Editing a helical minibinder against a Sulfurimonas porin

Target sequence: MTKQLSALTLASILSASAALANEEVANTNENKETFHHKEEKVYVVAKGLMTNGDTIQEGEASVKGKNGKGFGIDLGYRTGTGVNFEIDYAYTELDVTETTPTEETHATGKYHSFSFDLLYAYHLNEPFAIFAKAGYEYEKEKINTLGVDKSDTGFLYGAGFEYELKENLAFIFEYEDSTIDGPKGYTLAAGLVIGLDVLP

Starting binder sequence: FRRELLRLFRQFMQQIVENGMTQEEQQQLYQLRQEARKRGGTPEDKQRIQQVYEQYSQRGRKYIIQFMQQVLQLAQQ

A model of the two together, with the target as the first chain:
């Protein structure tokens, strides 16, 4: 159920972005190409994360997360066609509260996520692009006080934007969620994309 | 939270599309990129492109900062 709400949010972001892209095309000179793809490039993303938290049920216990924060490092390859491939790593810590019929336990959840992602970027103008991403995610969850130490896999999906500040340097903002159940919830990220001049 | 974030993002997109870069700047960049592609991206081409970036990037940065401030304020509620 929570994942359906995230999918609606992603669809809404993509729909609004598409509508604005169509408006941009209508407002520009019809004699020009209105959509551009950046050249082939290897890049690194360094980003800060925050998570919204979620509530899940584990038997008779309710597990709620909040105040999630962390960082992410991604390595990506922009093909020059609008499609990118990424390998992402993220670390997140959040406050976790487990509530049973008889007691309430507070703990810290620690999450390591690895994913392989496909992105499609669409330029609304020269410096500004919106994108969608989807991928396969491996996540390790550790909540020592609750005795949780498990791994799971699933699919991640997200959307965001990039704004080019100078050659090989862009600002990035992302919204991301996953099919993996847990108290972490969806993620907001902001950071920098750093192009690497390593291709011939 | 999500509904308000989407509203903020829509406002941000409209501002940066409408006001972040003029049509003249877009046309100038388009021409410079076409010329750079023909020449393989010389250092001179990179300089010209960077100069156009400097012309509009201050406006784009302002909208990004405003958006991030609004997102952070929303997250603190």
């Amino acid at each position: 159920m929570t994942k359906q709400l995230s999918a609606l949010t992603l669809a809404s972001i993509l729909s609004a972005s598409a509508a604005l892209a169509n408006e941009e095309v209508a407002n520009t000179n019809e004699n020009k190409e209105t959509f551009h793809h950046k050249e082939e490039k290897v890049y690194v993303v360094a980003k800060g994360l925050m998570t919204n938290g979620d509530t899940i049920q584990e038997g008779e216990a309710s597990v709620k997360g909040k105040n999630g924060k962390g960082f992410g490092i991604d390595l990506g390859y922009r093909t020059g066609t609008g499609v990118n491939f990424e390998i992402d790593y993220a670390y997140t810590e959040l406050d976790v509260t487990e509530t049973t019929p008889t007691e309430e336990t507070h703990a810290t959840g620690k999450y390591h996520s690895f994913s392989f992602d496909l992105l499609y970027a669409y330029h609304l103008n020269e410096p500004f692009a919106i994108f969608a991403k989807a991928g396969y995610e491996y996540e390790k969850e550790k909540i020592n006080t609750l005795g949780v130490d498990k791994s799971d896999t699933g699919f991640l999906y997200g959307a965001g934007f990039e704004y080019e500040l100078k050659e090989n340097l862009a600002f990035i903002f992302e919204y991301e969620d996953s099919t993996i159940d847990g108290p972490k919830g969806y993620t907001l990220a902001a950071g920098l994309v750093i192009g690497l001049d390593v291709l011939p | 939270f999500r509904r308000e974030l989407l509203r903020l993002f829509r406002q941000f997109m409209q501002q940066i599309v409408e006001n972040g870069m003029t049509q003249e700047e877009q046309q100038q960049l388009y021409q410079l990129r076409q010329e750079a592609r023909k020449r393989g991206g010389t250092p001179e081409d990179k300089q010209r492109i960077q100069q156009v970036y400097e012309q509009y990037s201050q406006r784009g940065r302002k909208y990004i900062i405003q958006f991030m401030q609004q997102v952070l304020q929303l997250a603190q509620q």

The target was a porin family protein from Sulfurimonas, possibly just one domain of it, and the binder was a 77-residue, three-helix miniprotein. The site spanned the target's N-terminal helix, a strand surface including Phe128, Phe161, Tyr163 and Phe173, and loops around Glu126 and Glu167. All structures and binding changes here were calculated, not observed in experiments. Each trial modified the baseline, meaning the best design so far.

The first trial, F9M in helix 1, was predicted to be harmful. Binder Phe9 had rested against target Phe161, whereas methionine reached target Phe173, and binder Phe12 lost touch with target Phe128. A flexible chain may have supported this aromatic cluster less well than a ring.

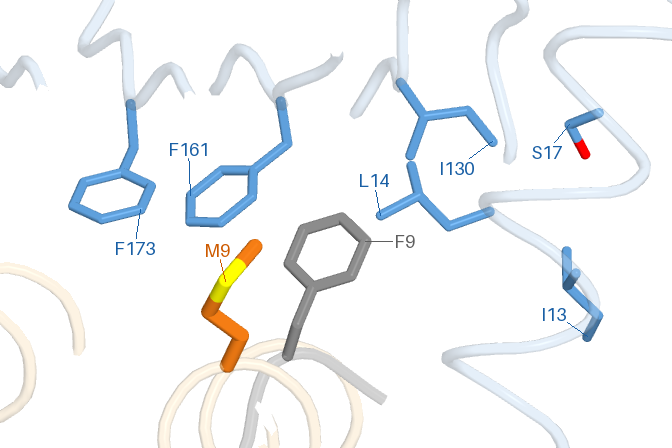
F9M near target Phe161 and Phe173, with the old side chain gray, the new one orange and target residues blue. Dashes in these pictures mark polar contacts in a single prediction; only those that persist from model to model count as bonds in the text.

The calculation disfavored M21L with K46M. Binder Met21, in the loop after helix 1, had leaned on target Glu126 and Pro127, while Lys46 in helix 3 had no consistent partner. The variant could not be placed reliably, so its contacts offered no explanation.

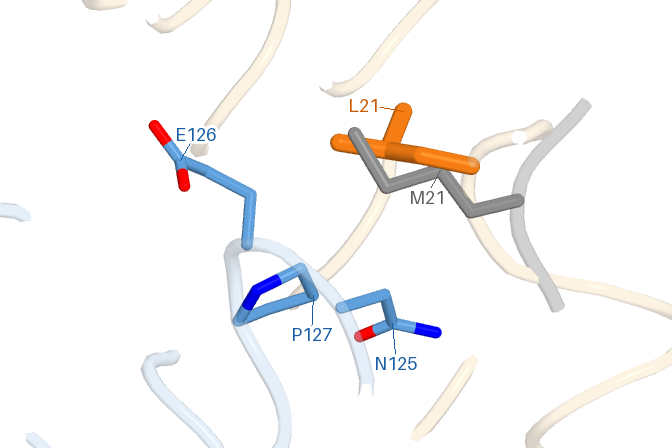
M21L, overlaid on the earlier design's pose, beside target Asn125, Glu126 and Pro127.

F9Y with Q27K was predicted to be harmless, leaving the baseline in place. Tyrosine kept the contact with target Phe161, added target Ile13 and hydrogen-bonded to target Ser17. In helix 2, the new lysine only grazed target Asn31, where glutamine had made no lasting contact. Keeping a six-membered ring at position 9 probably preserved the fit.

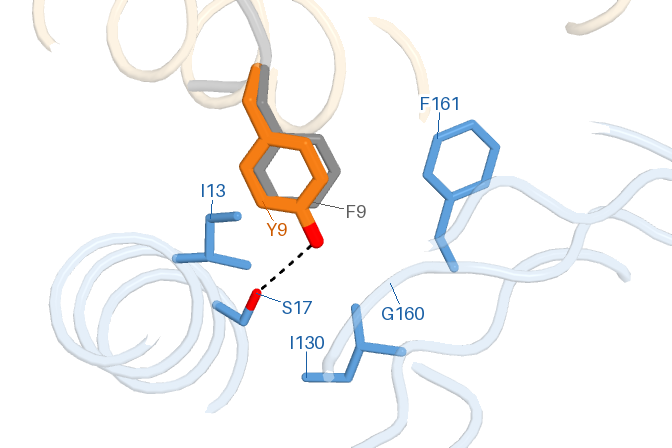
F9Y among target Ile13, Ser17 and Phe161.

Y56V and M68W, both in helix 3, gave a design predicted to bind more weakly. Binder Tyr56 had covered target Pro127, and Met68 had lain against target Phe171 and Phe173. No dependable pose emerged. Valine may have been too short, tryptophan too bulky, or both.

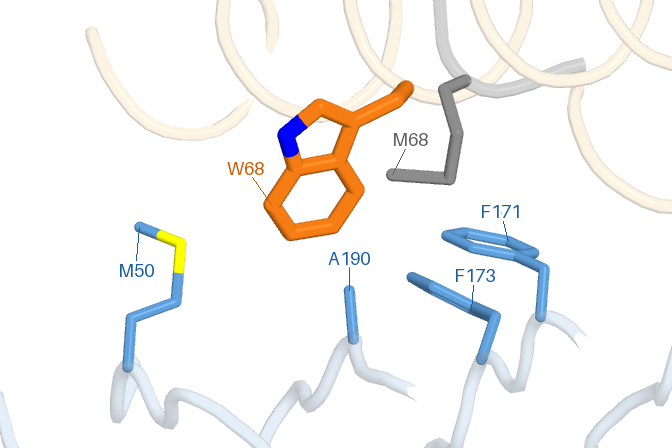
M68W near target Phe171 and Phe173.

Pairing F9W with M68Q was computed to be unfavorable, and the binder's placement was again uncertain. The pair put a larger ring where Phe9 had met target Phe161, and a polar amide where Met68 had met target Phe171 and Phe173. Either could have disturbed the hydrophobic packing.

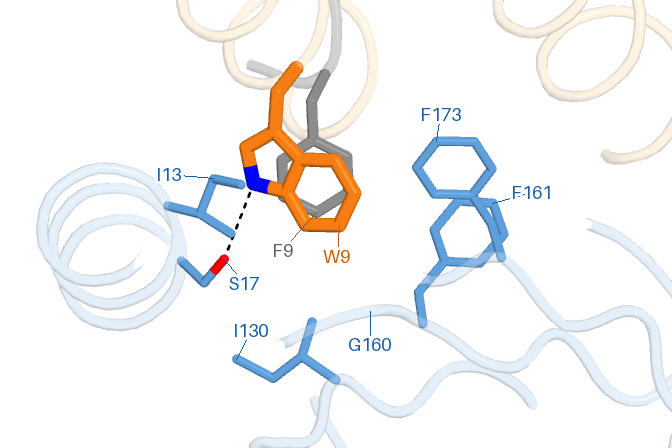
F9W near target Ile13, Phe161 and Phe173.

V17L with Q26E was favored by the calculation and became the baseline. In helix 1, leucine kept valine's contact with target Leu124 and also reached target Phe128. In helix 2, Gln26 had only brushed target Asn125, but glutamate settled against it and hydrogen-bonded to the backbone of target Glu126. These gains apparently outweighed the proximity of two negative charges, though neither edit was tested alone.

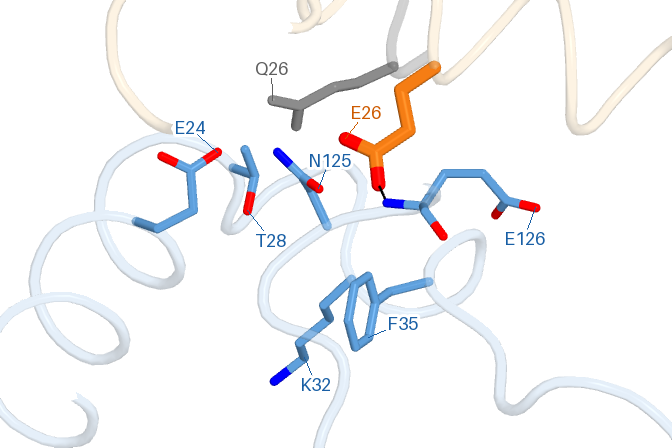
Q26E beside target Asn125 and Glu126.

F1L with I64N was predicted to be very harmful. At the binder's N terminus, Phe1 had touched target Tyr186 and Leu188, and in helix 3, Ile64 had sat against target Tyr163 and Phe171. With no trustworthy pose, the cause stayed open, but a smaller side chain at one hydrophobic patch and a polar one at another could each have contributed.

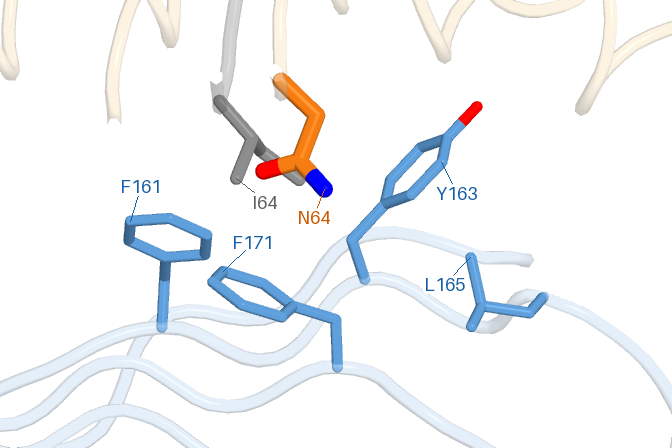
I64N near target Tyr163 and Phe171.

With L6D in helix 1, the binder was predicted to bind more weakly. Leu6 had no persistent contact in this baseline, although it had touched target Ser12 and Ile13 in the starting design. Aspartate hydrogen-bonded to target Ser12, while binder Arg2 lost its packing against target Tyr175. The new bond perhaps failed to repay the cost of pulling a charge from water.

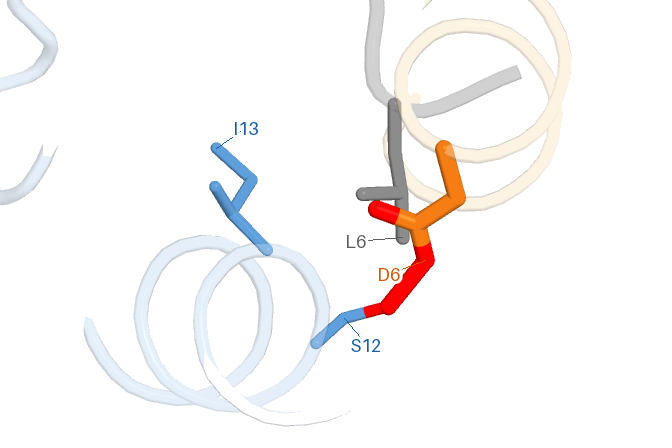
L6D beside target Ser12 and Ile13.

S57L in helix 3 was disfavored by the calculation. Serine had touched target Leu165, and leucine extended this to target Pro127, Tyr163 and Glu164. Elsewhere, however, binder Met13 left target Leu124, and binder Ala75 left target Met50. The extra bulk may have nudged the binder out of position.

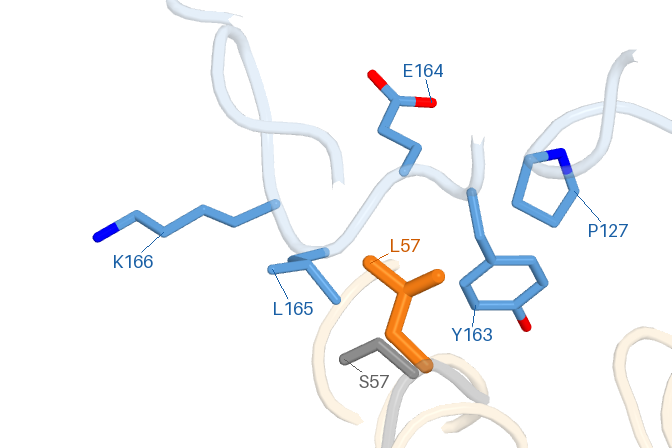
S57L among target Pro127, Tyr163, Glu164 and Leu165.

R2L combined with E26R was computed to be strongly unfavorable. At the start of helix 1, leucine still touched target Ser6 and Tyr175 but gave up arginine's hydrogen bonds to them and its contact with target Tyr186. Arg26 lost the bond to the backbone of target Glu126 and only skimmed target Leu124 and Asn125. Removing the like-charge pairing did not rescue this combination.

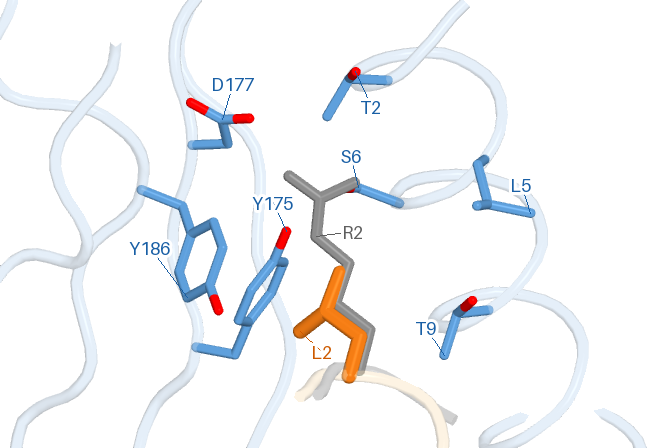
R2L near target Ser6, Tyr175 and Tyr186.

L5E in helix 1 was predicted to be harmful. Leucine had lightly touched target Phe173 and Leu188, whereas glutamate just reached target Tyr186, and binder Arg2 came away from target Tyr175 and Tyr186. Even a lightly engaged position may tolerate charge poorly when it faces hydrophobic surface.

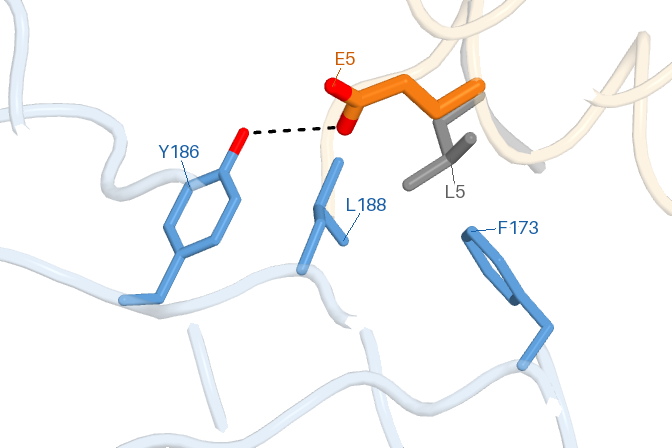
L5E near target Phe173, Tyr186 and Leu188.

R2P was predicted to be helpful and was carried forward. Proline gave up arginine's hydrogen bonds to target Ser6 and Tyr175 and rested on target Thr9 and Tyr186, while binder Glu26 gained contact with target Glu126. Those hydrogen bonds were thus dispensable in the model. Proline often suits a helix's first turn, so it may have steadied this end of the binder.

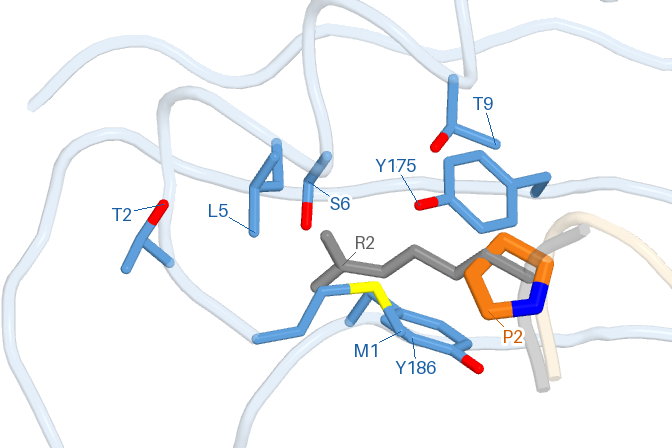
R2P near target Thr9, Tyr175 and Tyr186.

The calculation strongly disfavored I16F in helix 1. Both side chains contacted target Phe128 and Tyr163, so the contacts did not explain the drop. Possibly the rigid ring fitted that space less well than the compact isoleucine.

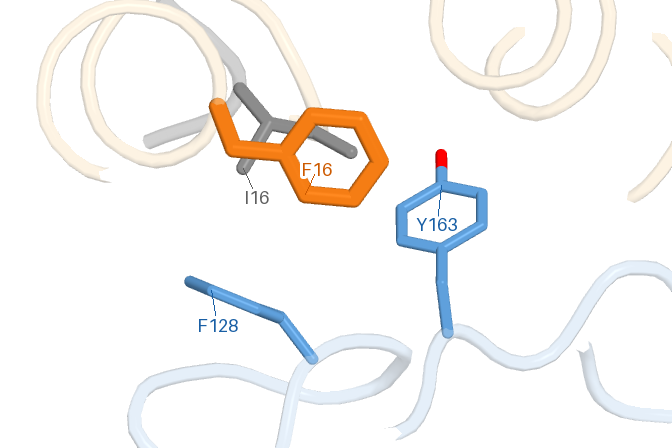
I16F beside target Phe128 and Tyr163.

L5R with M13V, both in helix 1, was predicted to bind much more weakly. Arginine traded leucine's light contacts with target Phe173, Tyr175 and Leu188 for a hydrogen bond to target Tyr186. Valine kept methionine's contacts with target Leu20 and Phe128 but lost target Ser17. Charge at position 5 may again have been costly, though valine's shorter reach and lower helix propensity could also have mattered.

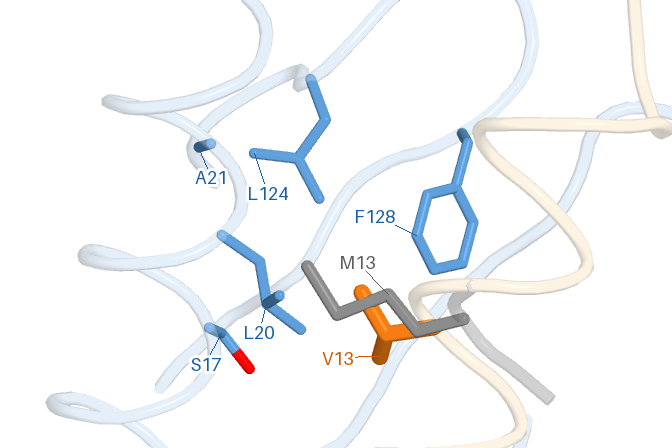
M13V among target Ser17, Leu20 and Phe128.

Q50R and R61Y, both in helix 3, were together computed to be favorable and joined the baseline. Gln50 had only grazed target Lys166, while arginine formed a salt bridge with target Glu167. Tyr61 kept arginine's contact with target Leu165, hydrogen-bonded to its backbone and added target Tyr163. Binder Arg33 lost its salt bridge to target Glu164, but matching charge to the acidic loop and a ring to the strand surface plausibly compensated.

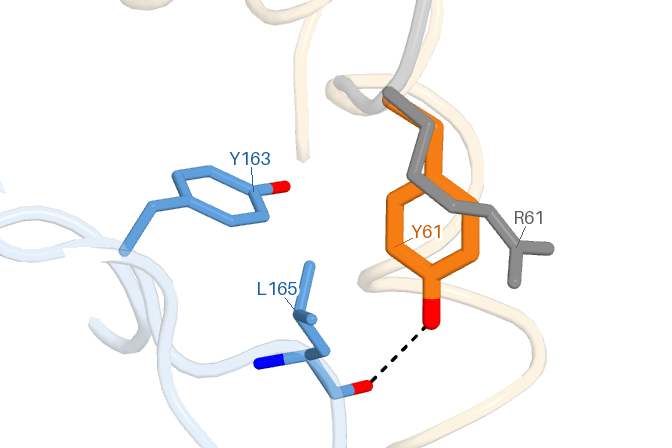
R61Y beside target Tyr163 and Leu165.

M13E with R50Y was predicted to be severely harmful. Glutamate kept methionine's neighbors, target Leu20, Leu124 and Phe128, which placed a charge among hydrophobic side chains. Tyr50 could not form the salt bridge and scarcely reached target Glu167. Both were plausible causes, and the trial could not separate them.

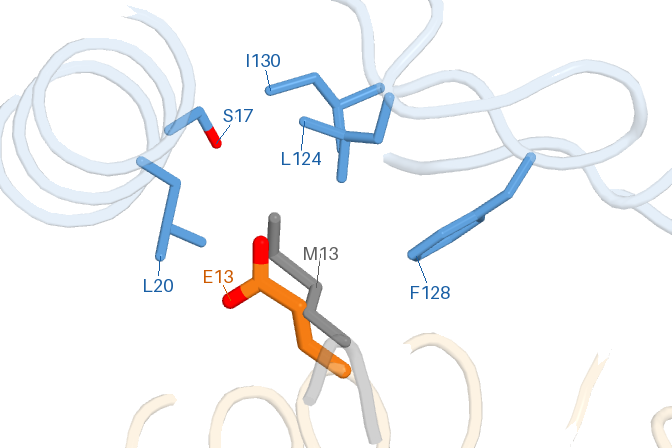
M13E among target Leu20, Leu124 and Phe128.

The best design carried R2P, V17L, Q26E, Q50R and R61Y. It was predicted to bind far more tightly than the starting binder, with a confidently modelled interface.

Final binder sequence: FPRELLRLFRQFMQQILENGMTQEEEQQLYQLRQEARKRGGTPEDKQRIRQVYEQYSQRGYKYIIQFMQQVLQLAQQ

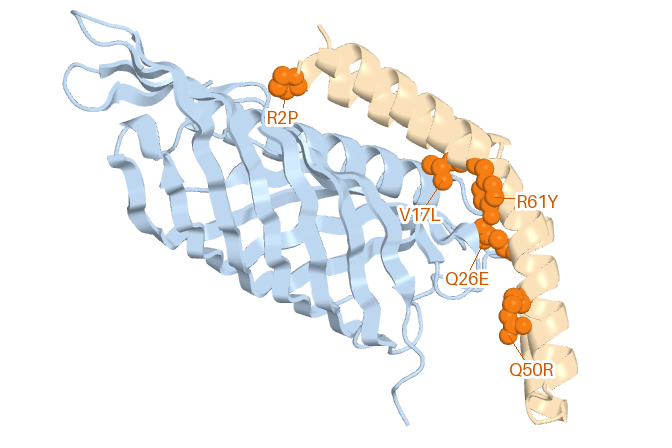
The final complex, with the target pale blue, the binder pale orange and side chains that differ from the start as orange spheres.

Overall, the predictions favored a hydrophobic center with well-matched side chains. Binder Phe9, Phe12, Met13, Ile16 and Leu17 covered target Leu20, Leu124, Phe128, Phe161 and Tyr163, while binder Tyr61, Ile64, Phe67 and Met68 continued across target Leu165, Phe171 and Phe173. The preferred choices were a phenylalanine-sized ring at binder position 9, a long nonpolar chain at 13, a compact aliphatic one at 16, leucine at 5 and 6, and proline at 2. At the rim, the favored designs had binder Glu26 bonded to the backbone of target Glu126, binder Arg50 paired with target Glu167, and binder Ser57 kept small.

The calculations argued against negative charge at binder positions 5 and 6 and extra bulk at 16 and 57. Polar replacements at 13, 64 and 68 also looked risky, though that evidence came only from paired edits. Added contacts or hydrogen bonds did not by themselves ensure tighter predicted binding.